# Fitting an antibody to a toxin's helices and strands

A binder at this site faces a mixed chemical problem. Leucine, isoleucine and phenylalanine side chains lie close to glutamates and lysines, so covering the nonpolar surface also means accommodating charges that are costly to strip of water. The target is the cytotoxic translational repressor of a toxin-antitoxin stability system from Hyphomicrobiales.

Target sequence: MSVELSLTSTFEKSIKKLPPDRQKGVKSKLSLFLQNPKTNSLRYRVLEPFDDIFIINGKGGDRIILKRISDKEYEVLDVGPHDNVYRRWNRRSLAPA

Starting antibody Fv: VH: EVQLVQSGAEVKKPGASVKVSCKASGYIFTSVAVHWVRQAPGQGLEWMGRIYPWLGLANYAQKFQGRVTMTRDTSISTAYMELSRLRSDDTAVYYCARRRRSYWGQGTLVTVSS VL: QSVLTQPPSVSEAPRQRVTISCSGSSSTNGIDDVHWYQQLPGKAPKLLIYYNDKRPAGVSDRFSGSKSGTSASLAISGLQSEDEADYYCAAFDKKTDDDVFGGGTKLTVL

Co-folded model of the target and the binder:
Amino acid sequence: MSVELSLTSTFEKSIKKLPPDRQKGVKSKLSLFLQNPKTNSLRYRVLEPFDDIFIINGKGGDRIILKRISDKEYEVLDVGPHDNVYRRWNRRSLAPA
Amino acid sequence: EVQLVQSGAEVKKPGASVKVSCKASGYIFTSVAVHWVRQAPGQGLEWMGRIYPWLGLANYAQKFQGRVTMTRDTSISTAYMELSRLRSDDTAVYYCARRRRSYWGQGTLVTVSS
Amino acid sequence: QSVLTQPPSVSEAPRQRVTISCSGSSSTNGIDDVHWYQQLPGKAPKLLIYYNDKRPAGVSDRFSGSKSGTSASLAISGLQSEDEADYYCAAFDKKTDDDVFGGGTKLTVL
């Protein structure tokens, strides 16, 4: 089931901070997401304690943050290395993965 | 203000191809998908597909798979739709649109004369 | 034909209320996430309603959308002559993975 995406200004600022090879990885993961959000390699999951904010894996240690607008539409809110993303989006420190 | 300005009307013979352009302004072109919708004279709206400009990825309606190609040039904020192997029933007005915000281009009439 | 079924035409007197229906098939999993478009003669379509019942900025509150069971409705109150147009519903077709439009409804204000 395909979905529609939009990119926020925060995402566009954050993606420019990544090296080109990691930007390509994010593009690849978002392309998979557009085709099927539940593709296993994305590890699609809710970002607690929210009920409408989701996370998928980028390349390496990168994480991509999305807001679900509907079952068929998402906004891409942010991207970056795991620790940076979790600090920006989850005030509590997460247990070591 | 958001604007989508399309290329001018075209007349084509059966078997040819047509490429319609859609130049965006007033927003960040890469932030949202561009959809293509056509309307034959006296008929309803027909969705053809969409392209995500940042990704370069397009999804095509099943009916047009194999005949349509959607591309973009992010350096000039322009989306393109190319339809090949034209036939008389491809005569229509072709629109580009930003589905989420509902901005539409003015439409491009493509006439395929047999 | 279209997987979304609309009446071909409806008519109603000025200042009255009219409802335009949109019925989905099994391939659209009933009716959900329906969008409505107005097309005035010679003009590009205009979004009136998105996600069943939400109005974009600048769209009059005379237009409202609703969903009931397997169908969606566009309601127009206080009919005016400028409301004469074609109206289209749109939704996602799970079978083809396409967006689809209904066949359109011509509204005449008598």

Binder residues carry HC (heavy chain) or LC (light chain), and unprefixed residues belong to the target. Numbering runs sequentially along each chain, without an antibody numbering scheme. Nothing here is measured: all structures and binding effects are computed predictions. Each design is compared with the reference, the best design up to that point.

## CDR-H2 and the light-chain contacts

What happens when HC Y52R puts a charge in CDR-H2? The result is a large predicted loss. The tyrosine hydrogen-bonds to the backbone of V3 and lies against E4, L5 and L34, whereas the arginine design cannot be placed on the target with confidence. Although E4 is acidic, the neighboring leucines probably suit a ring better than a flexible, charged side chain.

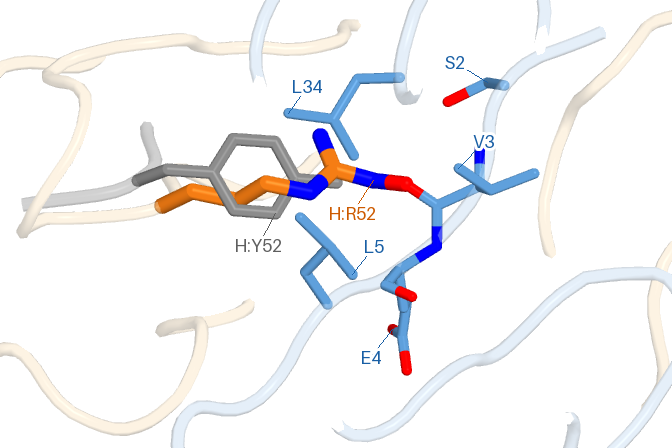
HC Y52R near S2, V3, E4, L5 and L34, with the old side chain gray, the new one orange and target residues blue. In every panel, a dashed line is a polar contact in that particular model; only those that persist from model to model count as bonds in the text.

How does LC Y51I fare in CDR-L2? It is predicted to improve binding and enters the reference. The tyrosine touches S70 and E73 and hydrogen-bonds to the latter, while isoleucine keeps only the S70 contact. HC R100 now rests against E73, suggesting that the smaller residue lets this pair fit more closely. The gain comes even though LC D33 approaches the like-charged E73 and HC L55 loses contact with L34.

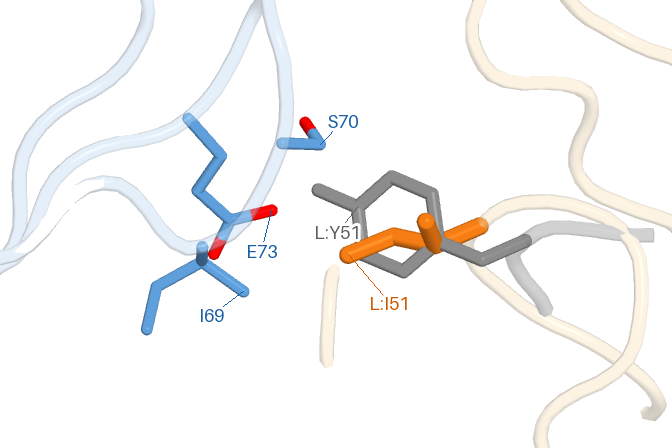
LC Y51I beside I69, S70 and E73.

What does HC L55P do to CDR-H2? This design is inferior by the score. Proline retains leucine's contact with K27 and adds L34, but HC L57 leaves S31 and HC R50 trades a hydrogen bond to the V3 backbone for one to S2. The contacts give no clear cause, though proline's rigid backbone may fit this loop poorly.

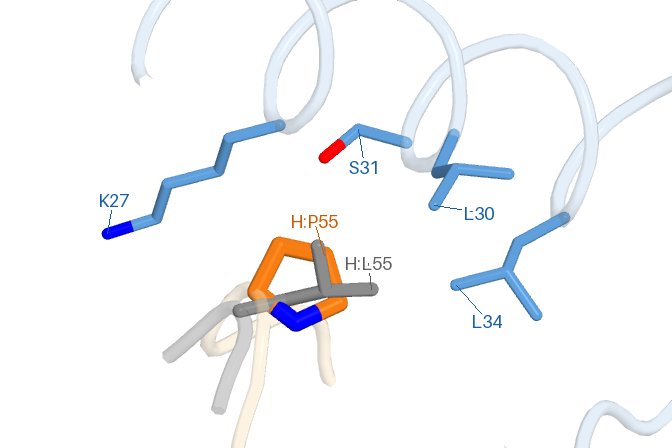
HC L55P with K27, L30, S31 and L34.

Can CDR-L3 take LC D97M? The change is predicted to be severely damaging. In this reference the aspartate only grazes M1 and S2, and methionine settles against M1, so the contacts do not explain the size of the loss. One possibility is that the target's polar N-terminal end prefers a carboxylate, which hydrogen-bonds to S2 in the starting design.

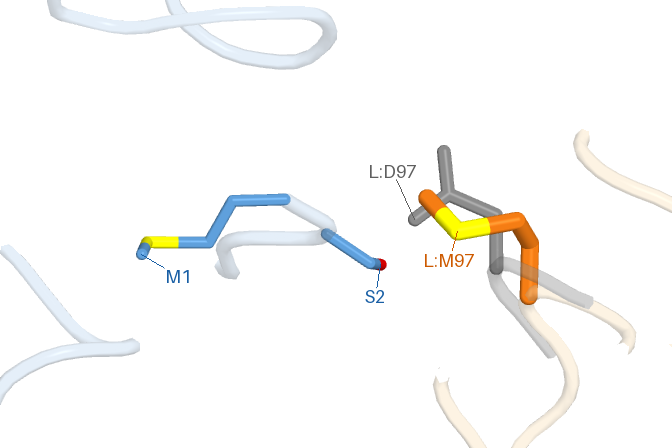
LC D97M next to M1 and S2.

## The heavy-chain loops

What follows from pairing HC I28S with HC S31N in CDR-H1? Together they give a predicted gain, and both are carried forward. HC I28 hardly reaches E12, but serine hydrogen-bonds to it. HC N31 preserves the backbone-to-backbone hydrogen bond with L7, lies against L7 and E12, and also hydrogen-bonds to E12. Polar donors plausibly suit this helix glutamate, although neither change can be credited alone.

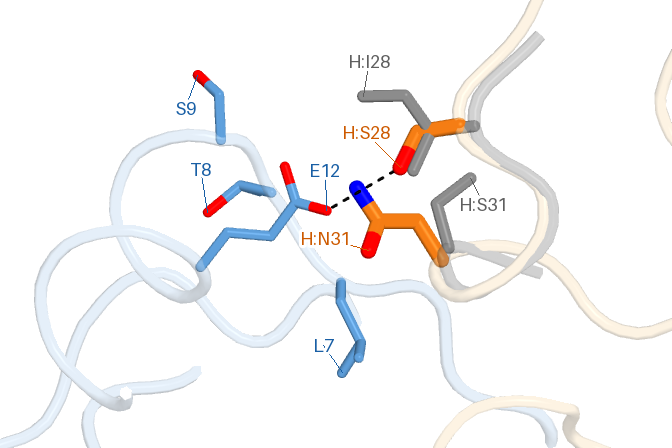
HC I28S and HC S31N near L7, T8, S9 and E12.

Does HC A58P matter in CDR-H2? It is predicted to be neutral, and the reference stands. Neither residue makes lasting contact with the target. Nearby, HC L55 and HC L57 gain contact with L34, while HC R99 swaps a salt bridge with E4 for a hydrogen bond to S6. These shifts may offset one another.

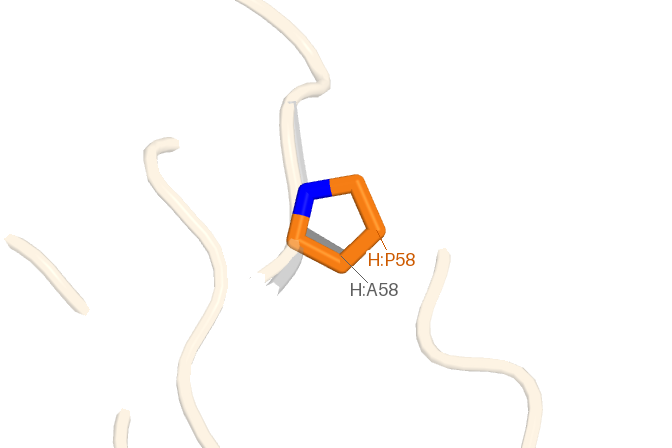
HC A58P, with no target residue close enough to be drawn.

What is the effect of HC R100M in CDR-H3? It is predicted to impair binding. Arginine forms a salt bridge with E73, whereas methionine merely lies against it. The long side chain still reaches the strand glutamate, so the missing positive charge is the likely cost.

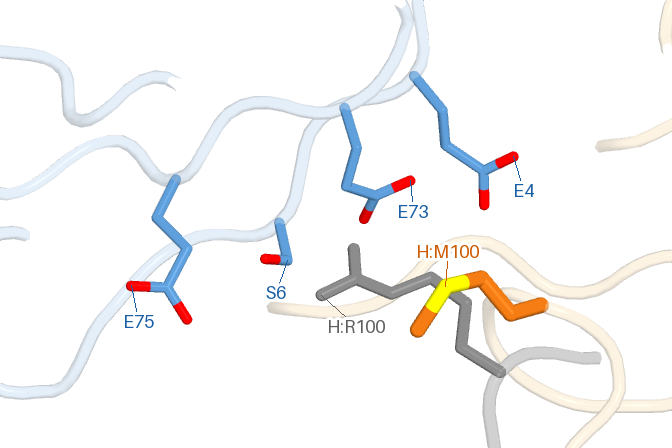
HC R100M with E4, S6, E73 and E75.

How do HC W54Q and HC L55Q perform together? The pair is predicted to be strongly deleterious. The tryptophan covers L7, F11, I15 and K27, and the leucine also leans on K27. With glutamine at both positions, no reliable binding arrangement emerges. Polar amides are probably poor cover for this largely nonpolar patch, but their separate effects are unknown.

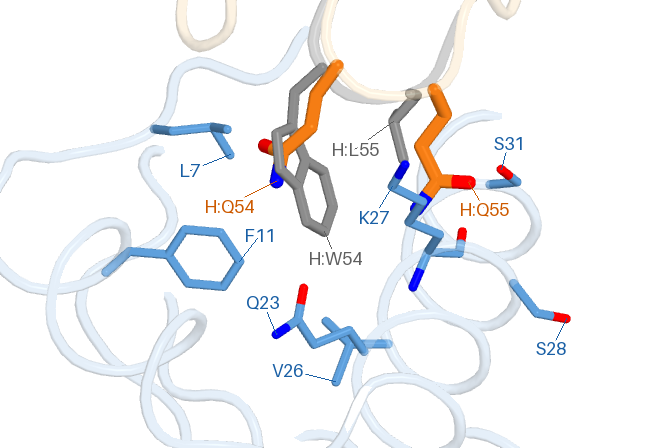
HC W54Q and HC L55Q laid onto the earlier design's pose, near L7, F11, V26, K27 and S31.

What about HC H35D, opposite E4? It is predicted to be tolerated, without displacing the reference. Histidine hydrogen-bonds to E4, while aspartate makes no persistent target contact, and HC Y52 also loses touch with E4. The histidine's bond therefore seems to contribute little, and the short aspartate may stay far enough away to limit repulsion.

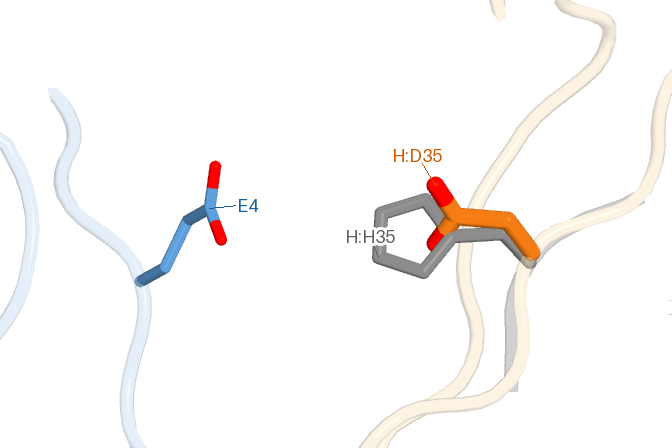
HC H35D and the target's E4.

Where does combining HC N31S and HC W54Y lead? The design is level with the reference by the score and is not adopted. Serine keeps the backbone bond and packing with L7 but gives up E12. Tyrosine covers L7, F11 and K27 without reaching I15, and HC L55 picks up L30. Another aromatic ring can apparently do much of tryptophan's job, at least in this pairing.

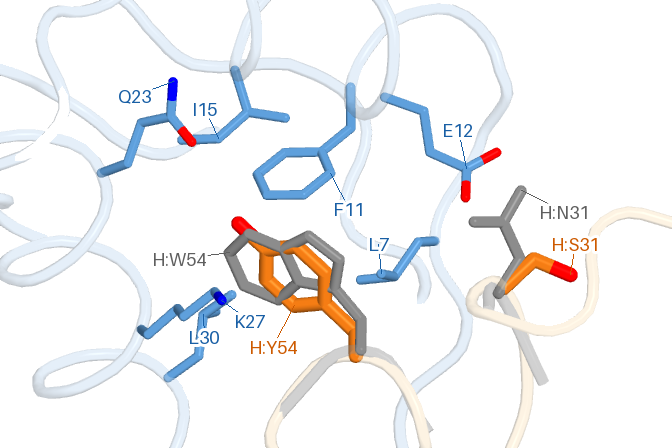
HC W54Y and HC N31S among L7, F11, E12, I15, K27 and L30.

## Charges and rings across both chains

What comes of HC W54E together with LC D32R? The predicted loss is large. LC R32 turns a like-charge approach to D71 into a salt bridge, and HC E54 forms another with K27. However, the glutamate abandons F11 and I15 and sits close to the negative E12, while HC Y52 loses L5. Lost nonpolar cover and new repulsion probably outweigh the ion pairs, though the two changes are not separated.

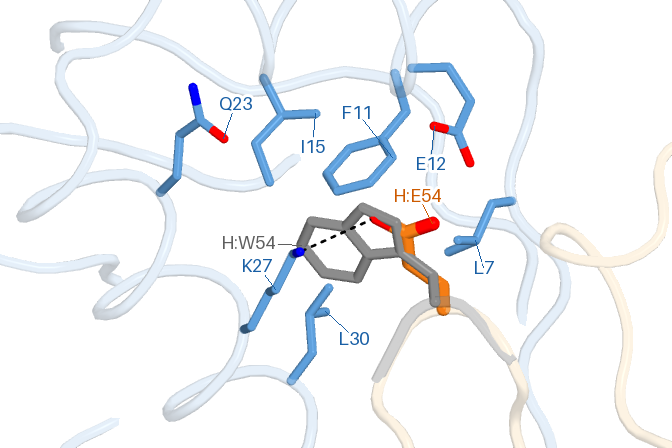
HC W54E with L7, F11, E12, I15 and K27.

How does removing a hydroxyl through HC Y52F affect the design? It is predicted to be advantageous and becomes part of the reference. Phenylalanine gives up the V3 hydrogen bond and the E4 contact, keeps L5 and L34, and adds L7. HC A33 and HC R50 now rest against E4, and HC R50 hydrogen-bonds to S2, although its salt bridge with E4 and the bond from HC S28 to E12 disappear. Taken with the arginine result, this suggests that the leucines favor a wholly nonpolar ring.

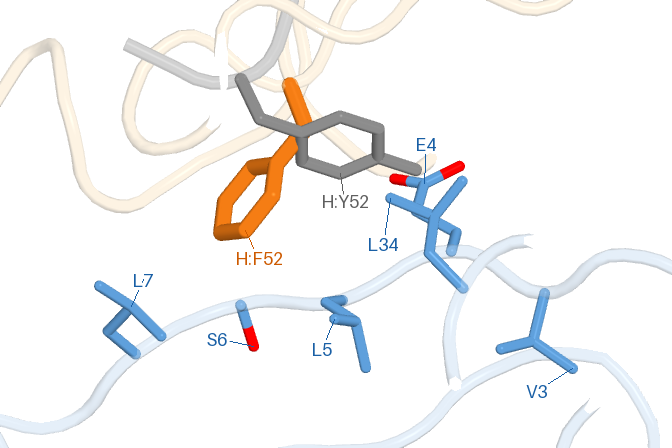
HC Y52F with V3, E4, L5, L7 and L34.

What do HC N31S and LC D32S achieve as a pair? Their effect is predicted to be neutral, so neither is kept. HC S31 holds the hydrogen bonds to the L7 backbone and E12 but loses asparagine's packing. LC S32 removes the negative charge near D71 and makes no stable contact, while LC D33 loses its bond to S70. Any relief of repulsion may be small or cancelled by these losses.

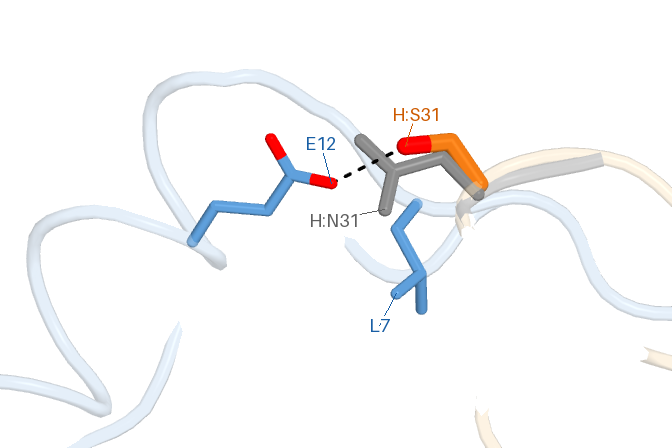
HC N31S beside L7 and E12.

How does the interface respond to HC R100H with LC F92L? This combination is predicted to impair binding. Histidine offers E73 a hydrogen bond in place of arginine's salt bridge and packing, while leucine touches K72 just as phenylalanine does. Losing the charge pair is a plausible cause, consistent with HC R100M, but the leucine may contribute too.

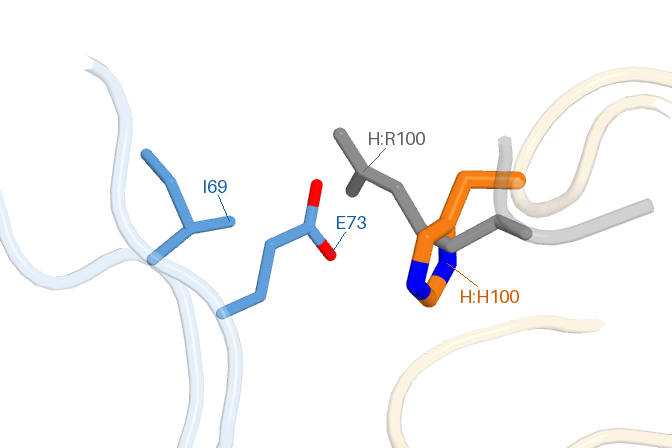
HC R100H near I69 and E73.

## The loops around the interface edge

Does adding a hydroxyl with LC F92Y make a difference? The change is predicted to be tolerated, leaving the reference as it is. Tyrosine preserves the contact with K72 and also reaches M1. Either ring can presumably lie along the lysine's hydrocarbon stem, with little gained from the extra contact.

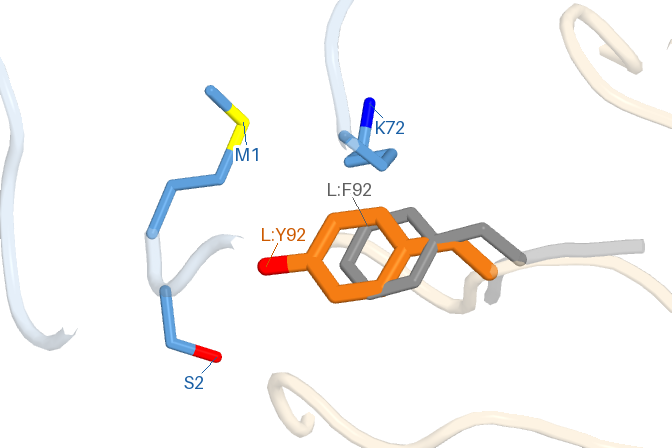
LC F92Y with M1, S2 and K72.

What happens when LC D33N removes a charge from CDR-L1? Predicted binding is essentially unchanged, and the aspartate stays. It hydrogen-bonds to S70, whereas asparagine only brushes that residue. The bond may be worth little, or its loss may be balanced by having less negative charge near the target's acidic residues.

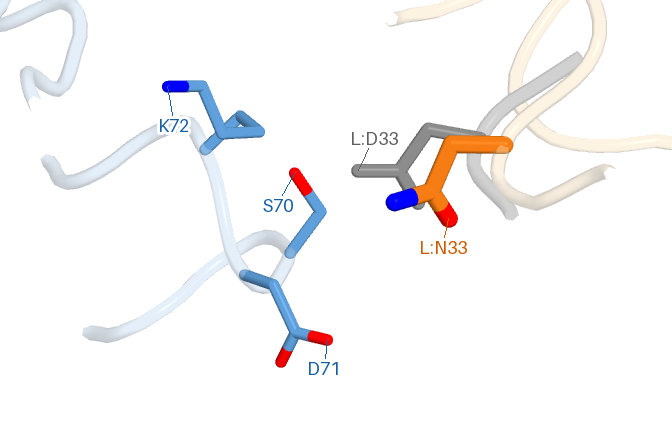
LC D33N near S70, D71 and K72.

What is the consequence of HC L55G? It is predicted to be highly deleterious. Leucine lies against K27 and L30, and the glycine design has no dependable modelled position on the target. Glycine removes that cover and loosens the backbone. Alongside the proline and paired glutamine results, this suggests that the helix wants a sizeable nonpolar side chain here.

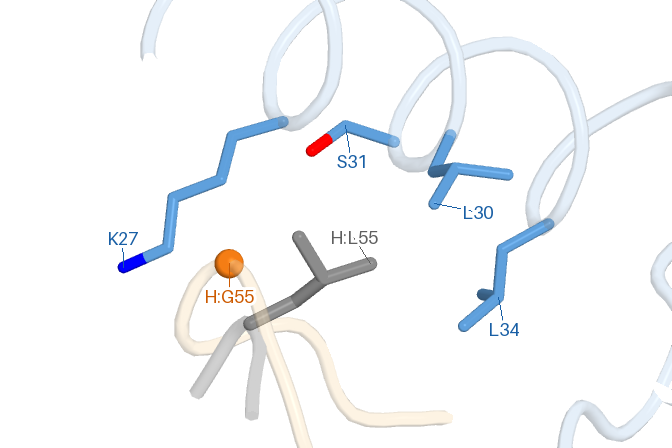
HC L55G laid onto the earlier design's pose, with K27, L30, S31 and L34.

## What the target asks of a binder

The best design overall carries HC I28S, HC S31N, HC Y52F and LC Y51I. It is far superior to the starting design by the score, and its interface is predicted with confidence.

Its sequence: VH: EVQLVQSGAEVKKPGASVKVSCKASGYSFTNVAVHWVRQAPGQGLEWMGRIFPWLGLANYAQKFQGRVTMTRDTSISTAYMELSRLRSDDTAVYYCARRRRSYWGQGTLVTVSS VL: QSVLTQPPSVSEAPRQRVTISCSGSSSTNGIDDVHWYQQLPGKAPKLLIYINDKRPAGVSDRFSGSKSGTSASLAISGLQSEDEADYYCAAFDKKTDDDVFGGGTKLTVL

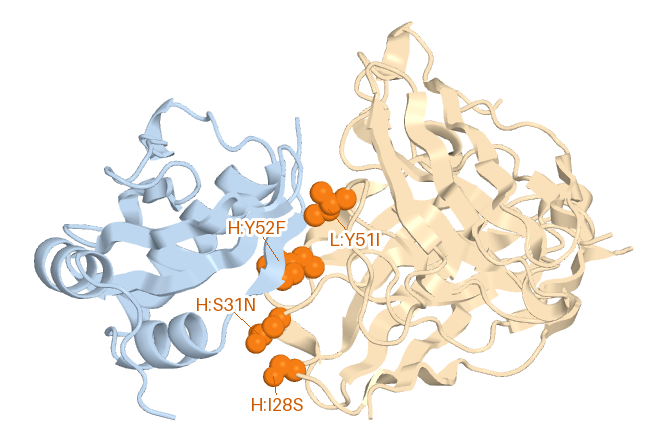
The whole final complex, with the target pale blue, the binder pale orange and side chains that differ from the start as orange spheres.

The predictions favor a nonpolar center built from CDR-H2: phenylalanine at HC 52 against L5, L7 and L34, a large aromatic at HC 54 over L7, F11, I15, K27 and L30, and leucine at HC 55 against K27 and L30. Around it, they favor arginine at HC 100 to pair with E73, isoleucine over tyrosine at LC 51, and aspartate at LC 97, which in the final model hydrogen-bonds to S2 and pairs with K72. Small polar residues at HC 28 and HC 31 suit the E12 region, with the HC 31 backbone bonding to L7. HC 35, HC 58 and LC 33 appear more forgiving, and LC 92 accepts phenylalanine or tyrosine.

The predictions argue against putting charges or polar amides in the nonpolar center, replacing HC L55 with glycine or proline, and giving up the charged side chains at HC 100 and LC 97. New salt bridges appear to be a poor trade for aromatic cover of the hydrophobic patch.